The target is a WGR domain-containing protein from Burkholderiaceae.

Target sequence: MIAVPPIDLKQGHVARWESTTRFYELRLFRDFFGSPVALRSWGQKDGTRIRTLQTILEADHECAPLFRLVIKRMRGRPYTLCKIC

Starting binder: SIKKKLKLYVKLFKILEKEIVEKAKDPEKARRKIRKLRAKFNSKIFKVLESPEASEEDIFEIMRELLELLIEFLNNGGDFVVDEEDEDDFDD

Predicted starting complex, target first:
Amino acid sequence: MIAVPPIDLKQGHVARWESTTRFYELRLFRDFFGSPVALRSWGQKDGTRIRTLQTILEADHECAPLFRLVIKRMRGRPYTLCKIC
Amino acid sequence: SIKKKLKLYVKLFKILEKEIVEKAKDPEKARRKIRKLRAKFNSKIFKVLESPEASEEDIFEIMRELLELLIEFLNNGGDFVVDEEDEDDFDD
Repeated sequence: MIAVPPIDLKQGHVARWESTTRFYELRLFRDFFGSPVALRSWGQKDGTRIRTLQTILEADHECAPLFRLVIKRMRGRPYTLCKIC
Repeated sequence: SIKKKLKLYVKLFKILEKEIVEKAKDPEKARRKIRKLRAKFNSKIFKVLESPEASEEDIFEIMRELLELLIEFLNNGGDFVVDEEDEDDFDD
């Protein structure tokens, strides 16, 4: 079971999963406007067909549930966790 | 300094956002449009910050563009037309 790290938006967080040719990445950080932001990116590791989804959260406490949701979804996929900080 | 100038742009953005929402016919719709616009500009800023060739002027150009669009939005009574795209979740 992969645990969500304690949320620290000053440092920010990155979780990255990879398969042989594809990746899925979640970044959590505070934007210039002061809001917590979740940036999800996925596509080919060679940089083609990259998709992104930016979610601007309303409150800091929304970060951990979103992080847990992504971890749960990635458990059901043929991806290997390569980085989580 | 660059940090003081960025703080000024953020302050102006928040003033404009407040005015747009207060004068909009549909404040909730105005908030959603501004959030989508902010998300687009966050993405531009992130690309600049990741580039070794980027300069501080590139960031200010992006912020200036955002402020200009918000001023236009305010002048049109919050009726600036911005097409919304469906939100995509993770997909293979």

Every structure and every effect on binding described here is a computed prediction, not a measurement.

## Variant 1

Q: With the starting binder as our baseline, is Phe13→Leu/Arg38→Phe/Asp89→Lys beneficial, detrimental or neutral?

A: Detrimental, in the prediction. In the baseline, Phe13 in helix 1 rests against target Phe33. Arg38 in helix 2 forms a salt bridge with target Asp31 and a hydrogen bond to target Ser35, while Asp89 in helix 4 pairs with target Arg73. Neither salt bridge can survive these mutations, a plausible cost, though the variant cannot be placed reliably. The baseline stays.

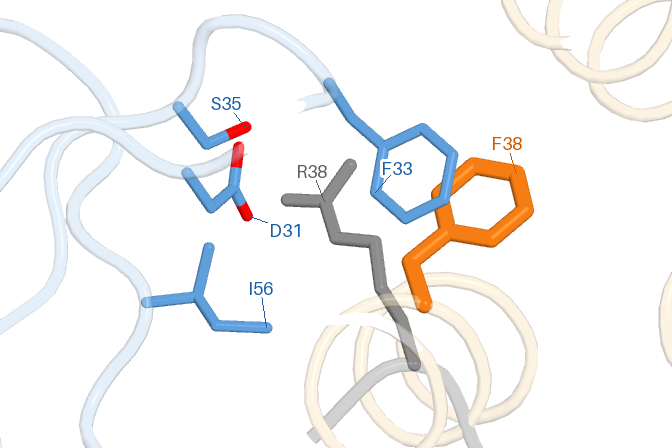
Arg38→Phe, with the old side chain in gray, the new one in orange, and target Asp31, Phe33, Ser35 and Ile56 in blue. In every panel, a dashed line is a polar contact in that particular model; the text goes by what most predictions agree on, which may be fewer bonds.

## Variant 2

Q: Does the Ala39→Asn/Ile59→Tyr/Met63→Leu/Asp88→Asn variant hold on to the target more tightly?

A: Seemingly not; its predicted grip loosens, so we discard it. Ala39 in helix 2 originally meets target Gln54, and Asp88 in helix 4 only grazes the surface. In helix 3, Ile59 and Met63 cover target Phe32 and Phe33, respectively. Reshaping that hydrophobic cover may hurt, but there is no trustworthy new structure to check.

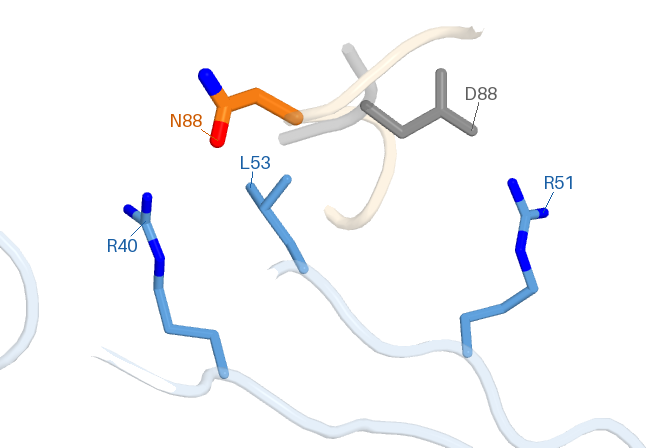
Asp88→Asn near target Arg40, Arg51 and Leu53.

## Variant 3

Q: Is binding better after Phe13→Leu/Leu49→Ile, or not?

A: Not better; it is predicted to be about the same. Leu13 still touches target Phe33, and Ile49 in helix 2 newly reaches target Phe32, while binder Phe46 and Phe90 lose some packing. In this pairing, at least, position 13 seems not to need an aromatic ring. We keep the baseline.

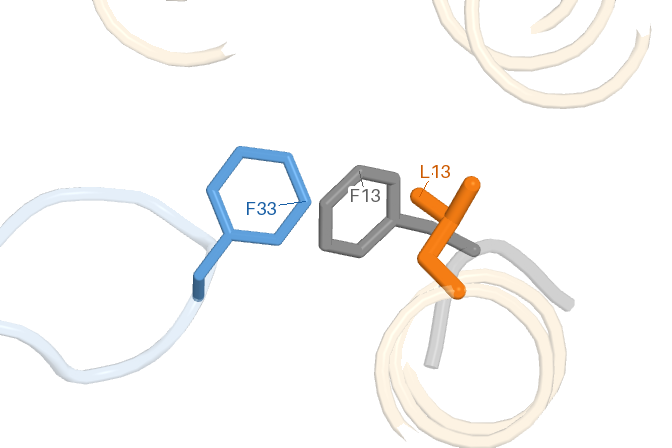
Phe13→Leu beside target Phe33.

## Variant 4

Q: Is Leu6→Gln/Asp92→Asn an upgrade over the baseline for binding?

A: Yes, it's a predicted upgrade, and it becomes the baseline. Leu6 in helix 1 has no lasting contact, whereas Gln6 lies against target Phe32 and hydrogen-bonds to its backbone. Even a hydrophobic loop has polar backbone groups, which glutamine's amide can satisfy. At the binder's C-terminus, Asn92 gives up a salt bridge with target Arg77. The new hydrogen bond is a plausible source of the gain, but neither mutation is tested alone.

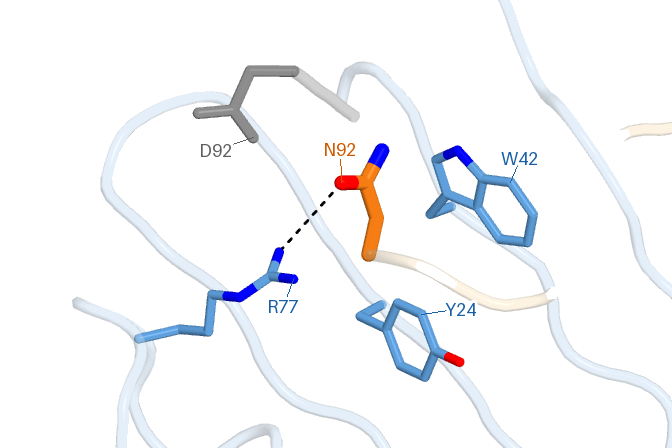
Asp92→Asn near target Tyr24, Trp42 and Arg77, with the old binder overlaid on the new pose.

## Variant 5

Q: Does Ile45→Leu/Asn92→Val gain or lose affinity compared with the baseline?

A: Neither; computed affinity is conserved, and the baseline stands. In helix 2, Leu45 meets target Phe32 as its isomer does. Val92 hydrogen-bonds to target Tyr79 through its backbone, which requires no polar side chain, while binder Phe90 loses contact with target Tyr24.

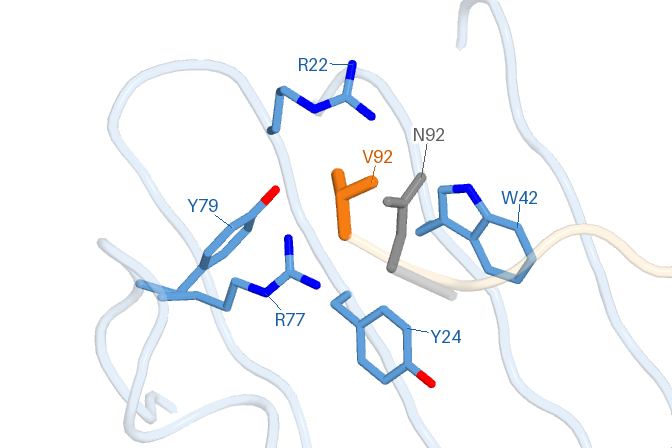
Asn92→Val with target Arg22, Tyr24, Trp42, Arg77 and Tyr79.

## Variant 6

Q: Is the Val10→Ala/Arg38→Ala/Ala39→Leu/Asp88→Thr variant a stronger binder than the baseline?

A: No, it is modelled as equivalent, and we leave it behind. Ala38 and Thr88 give up salt bridges with target Asp31 and Arg51, respectively, and Ala10 in helix 1 keeps target Phe33 but loses Phe32. Meanwhile the binder shifts, and its larger Leu39 lies against target Gln54 and Ile56. New packing may offset the lost charge pairs, so Arg38 appears dispensable in this setting.

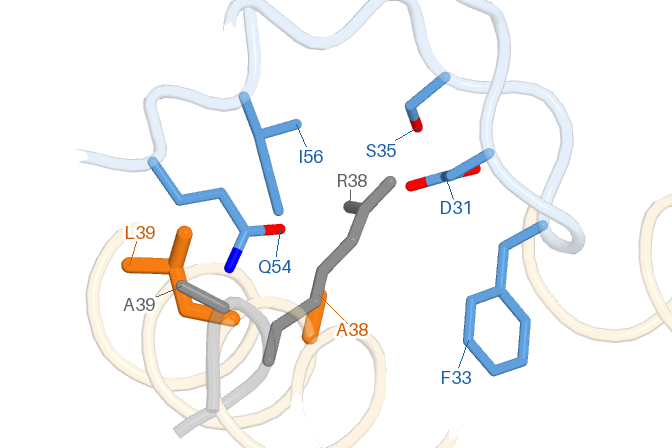
Arg38→Ala/Ala39→Leu with target Asp31, Phe33, Ser35, Gln54 and Ile56.

## Variant 7

Q: Which label fits Arg35→Leu/Phe60→Met/Phe90→Trp/Asp91→Gly: beneficial, detrimental or neutral?

A: Neutral, by prediction, so nothing carries forward. Leu35 in helix 2 only brushes target Ile56, and Met60 in helix 3 preserves contact with target Phe32. Near the C-terminus, Trp90 loses phenylalanine's packing against target Tyr24 and Arg73, and Gly91 makes no stable contact. This suggests that the binder's tail contributes little here.

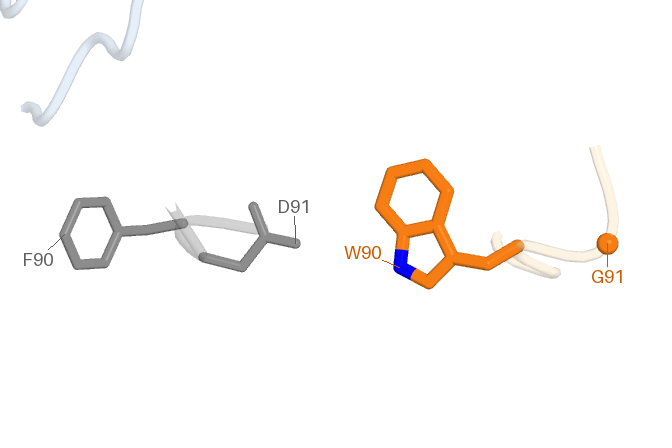
Phe90→Trp/Asp91→Gly, with the old binder overlaid on the new pose and no target residue close enough to draw.

## Variant 8

Q: Does Arg35→Ala/Arg38→Asn/Asn42→Tyr/Ile45→Val tighten the binder's hold?

A: Seemingly not; its predicted grip loosens greatly, and we reject it. All these positions lie in helix 2. In the baseline, Asn42 hydrogen-bonds to target Asp31 and Gln54, Arg38 also engages that aspartate, and Arg35 and Ile45 supply packing. A bulky tyrosine may not fit this polar network, especially as its neighbors shrink. That remains an inference, since the variant has no dependable placement.

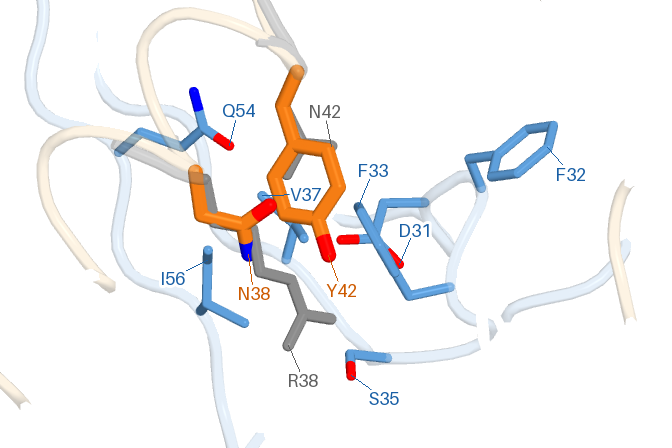
Asn42→Tyr/Arg38→Asn overlaid on the earlier pose, near target Asp31, Phe33, Ser35 and Gln54.

## Variant 9

Q: After Met63→Leu/Asn92→His, is binding better or not?

A: Not better; the prediction is essentially unchanged, and the baseline remains. Leu63 covers target Phe32 and Phe33 as methionine does, so either hydrophobic side chain seems to serve in helix 3. His92 gives up only a glancing contact with target Arg73.

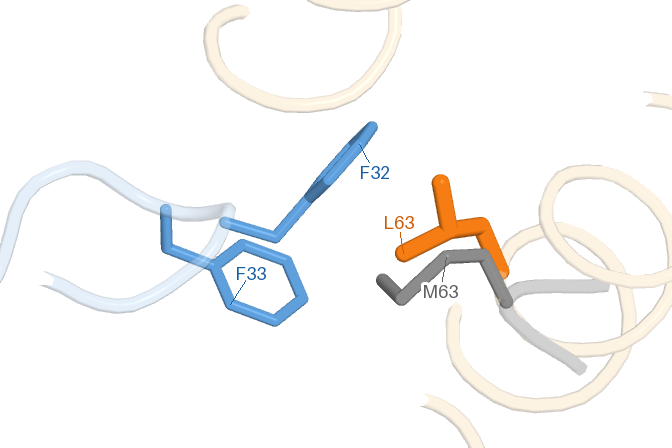
Met63→Leu beside target Phe32 and Phe33.

## Variant 10

Q: Would you call Ala39→Asn/Phe90→Leu an upgrade for binding?

A: No, it's a predicted downgrade, and we drop it. Asn39 retains the backbone hydrogen bond to target Gln54 and reaches target Ile56, but binder Arg35 loses that same isoleucine. Leu90 lets go of target Tyr24 and Arg73. Variant 7 tolerates similar losses, so the contacts do not readily explain this result.

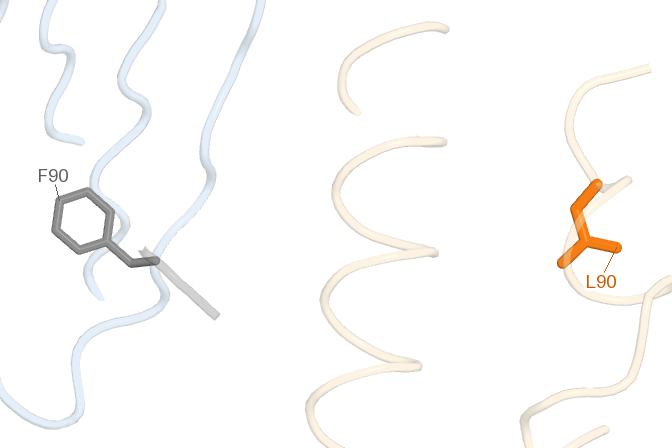
Phe90→Leu, with the old binder overlaid on the new pose and no target residue near enough to show.

## Variant 11

Q: Is affinity gained or lost with Val10→Gln/Phe13→His, and why?

A: It gains predicted affinity, and both helix 1 mutations enter the baseline. Valine offers only hydrophobic contact, whereas Gln10 hydrogen-bonds to the backbone of target Phe32 while still touching Phe33. His13 keeps a ring against target Phe33, which binder Asn42 and Ile45 now also reach. The echo of Gln6 suggests that this loop rewards bonding to its backbone, though His13 may share the credit.

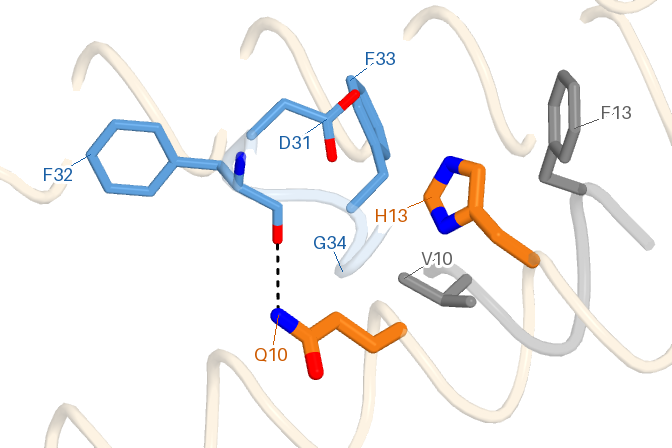
Val10→Gln/Phe13→His with target Asp31, Phe32, Phe33 and Gly34.

## Variant 12

Q: Does His13→Leu/Ile45→Trp make a stronger binder than the baseline?

A: No, a far weaker one in the prediction, so we set it aside. Leu13 touches both target phenylalanines, but Trp45 keeps only Phe32, where isoleucine meets both. Binder Asn42 and Ile59 lose packing on that loop, and Arg35 loses its salt bridge with target Glu58. Other contacts form without rescuing the design. Tryptophan may be too bulky for this site, although its effect is not isolated.

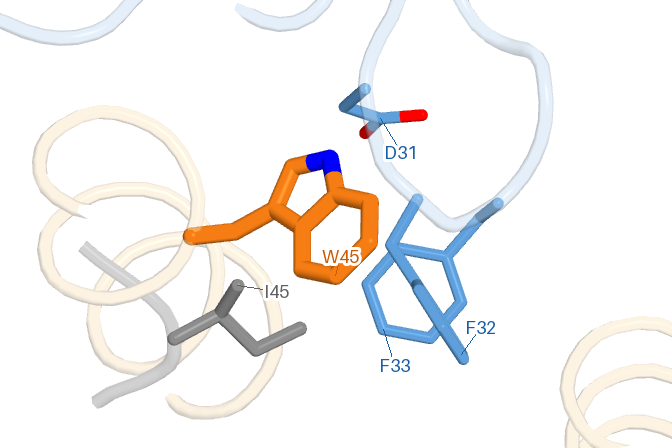
Ile45→Trp beside target Asp31, Phe32 and Phe33.

## Variant 13

Q: Beneficial, detrimental or neutral: which describes Arg35→Lys/Leu66→Val?

A: Strongly detrimental, as computed, and the baseline holds. Lys35 preserves the salt bridge with target Glu58, and Val66 in helix 3 still touches target Phe33. The losses lie elsewhere: binder Gln6 no longer bonds to the backbone of target Phe32, and binder Ile45 leaves target Phe33. Perhaps the shorter, beta-branched valine alters how the helices close around the loop.

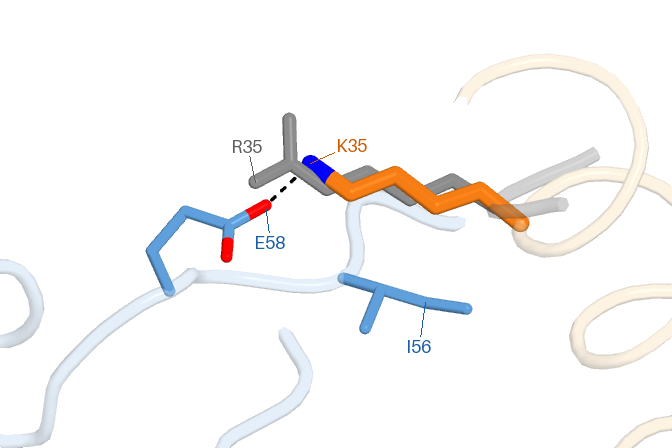
Arg35→Lys with target Ile56 and Glu58.

## Variant 14

Q: Does the Leu66→Trp/Asp89→Tyr/Asn92→Asp variant grip the target more firmly?

A: Seemingly not; its modelled hold weakens, and we pass it over. Trp66 still meets target Phe33, with much more bulk. In the tail, Tyr89 trades a backbone hydrogen bond to target Trp42 for contact with target Leu53. Asp92 pairs with target Arg77, but binder Asp88 loses target Arg40. Either crowding at the loop or the rearranged tail could be responsible.

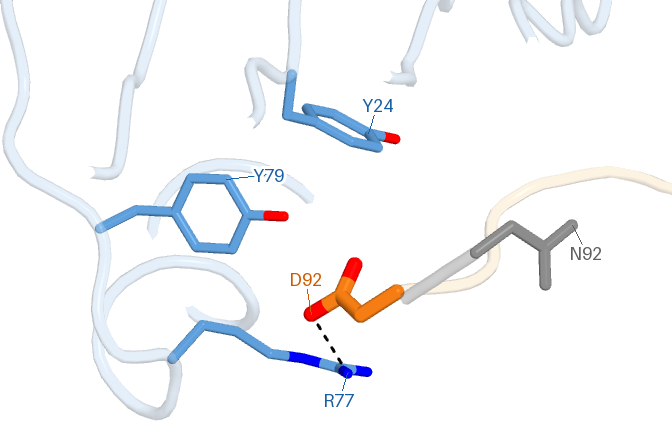
Asn92→Asp near target Tyr24, Arg77 and Tyr79, with the old binder overlaid on the new pose.

## Variant 15

Q: Is binding any better with Ile2→Phe/Arg35→Lys/Phe41→Met?

A: Better, yes, by prediction, and this is our new baseline. Early in helix 1, Phe2 reaches target Phe32, where isoleucine has no steady partner. In helix 2, flexible Met41 settles against target Phe33, which the old ring only grazes. Together they may enclose the loop more fully. Lys35 again keeps the salt bridge with target Glu58, and its presence here points suspicion toward Val66 in variant 13.

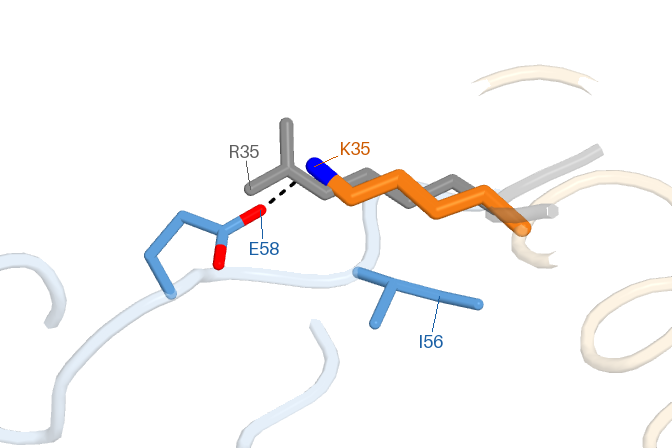
Arg35→Lys beside target Ile56 and Glu58.

## Variant 16

Q: For binding, is Gln10→Asn/Ile45→Leu/Leu66→Met an upgrade over the baseline?

A: No, it's a large predicted downgrade, and none of it is kept. Yet Asn10 still bonds to the backbone of target Phe32, Leu45 still touches both target rings, and Met66 still meets target Phe33. The contacts do not explain the drop, and Leu45 is tolerated in variant 5. Conservative mutations can evidently be costly together, even when their partners stay the same.

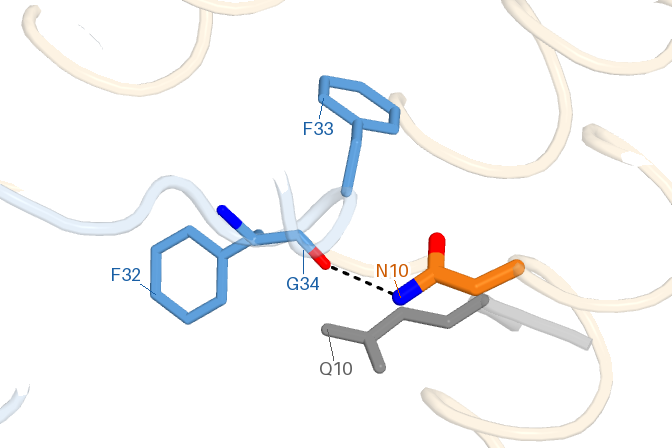
Gln10→Asn with target Phe32, Phe33 and Gly34.

## Variant 17

Q: Compared with the baseline, does Ala39→Lys/Ser43→Asn/Glu87→Asp/Phe90→Leu gain or lose affinity?

A: It gains computed affinity and becomes the baseline. In helix 2, Lys39 keeps its backbone bond to target Gln54, adds a hydrogen bond to that residue's backbone, and lays its long chain against target Gln54 and Ile56. Asn43 hydrogen-bonds to the same glutamine, which serine hardly reaches in the previous baseline. Positions 87 and 90 in helix 4 have no stable contact before or after, so the helix 2 pair is the likelier cause.

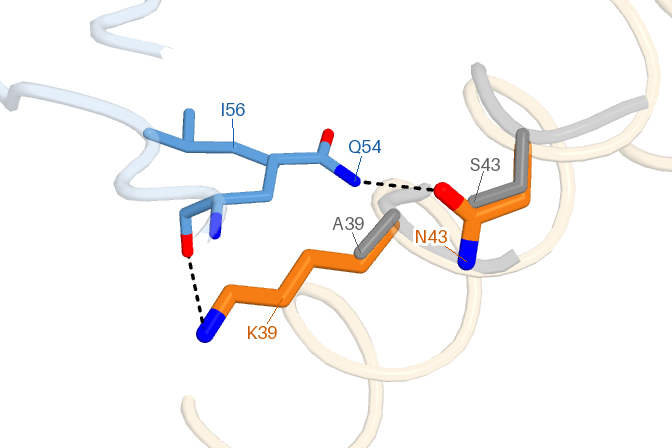
Ala39→Lys/Ser43→Asn with target Gln54 and Ile56.

## Variant 18

Q: Is the Asn43→Ala/Phe46→Tyr variant a stronger binder than the baseline?

A: No, it is predicted to be weaker, and the baseline stays. Ala43 loses the hydrogen bond to target Gln54. One helical turn along, Tyr46 keeps the packing against target Phe29 and Leu39 and makes its own bond to target Gln54. The replacement bond may be worth less, or the hydroxyl may suit this hydrophobic patch poorly.

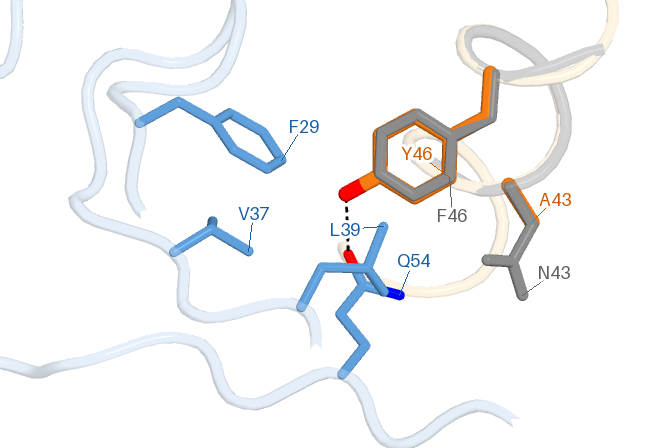
Asn43→Ala/Phe46→Tyr with target Phe29, Val37, Leu39 and Gln54.

## What this target wants

Variant 17 is the best design, with predicted binding far better than the start. It carries Ile2→Phe/Leu6→Gln/Val10→Gln/Phe13→His/Arg35→Lys/Ala39→Lys/Phe41→Met/Ser43→Asn/Glu87→Asp/Phe90→Leu/Asp92→Asn.

Final binder: SFKKKQKLYQKLHKILEKEIVEKAKDPEKARRKIKKLRKKMNNKIFKVLESPEASEEDIFEIMRELLELLIEFLNNGGDFVVDEEDDDDLDN

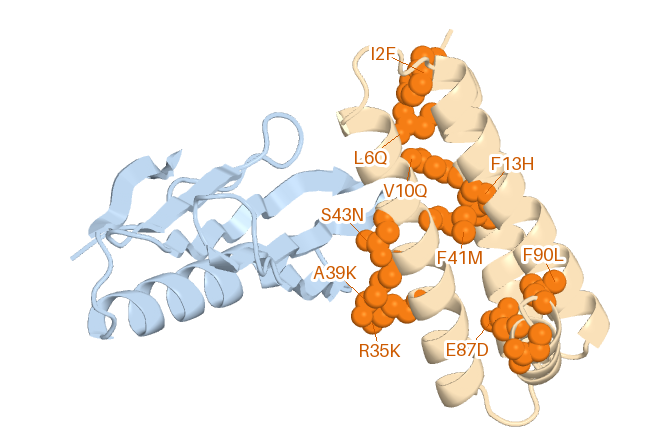
The final complex, with the target in pale blue, the binder in pale orange and side chains that differ from the start as orange spheres.

The predictions favor a binder that surrounds the target's Phe32–Phe33 loop. Hydrophobic Phe2, Met41, Ile45, Ile59, Met63 and Leu66 of the binder cover the rings together with His13, while Gln6 and Gln10 offer amides to the loop's backbone.

Along the target's strands, they favor polar partners from helix 2: Arg38 and Asn42 for target Asp31, and Lys39, Asn42 and Asn43 for target Gln54. On either side, a positive charge at binder position 35 meets target Glu58, and binder Phe46 covers target Phe29 and Leu39. The tail's contacts come and go, and seem a poor foundation.

The predictions disfavor variants with tryptophan at binder position 45, tyrosine at 42, asparagine at 39, Ala43 paired with Tyr46, or any tested replacement of Leu66 or Gln10. Each comes with other mutations, so these are cautions rather than isolated effects.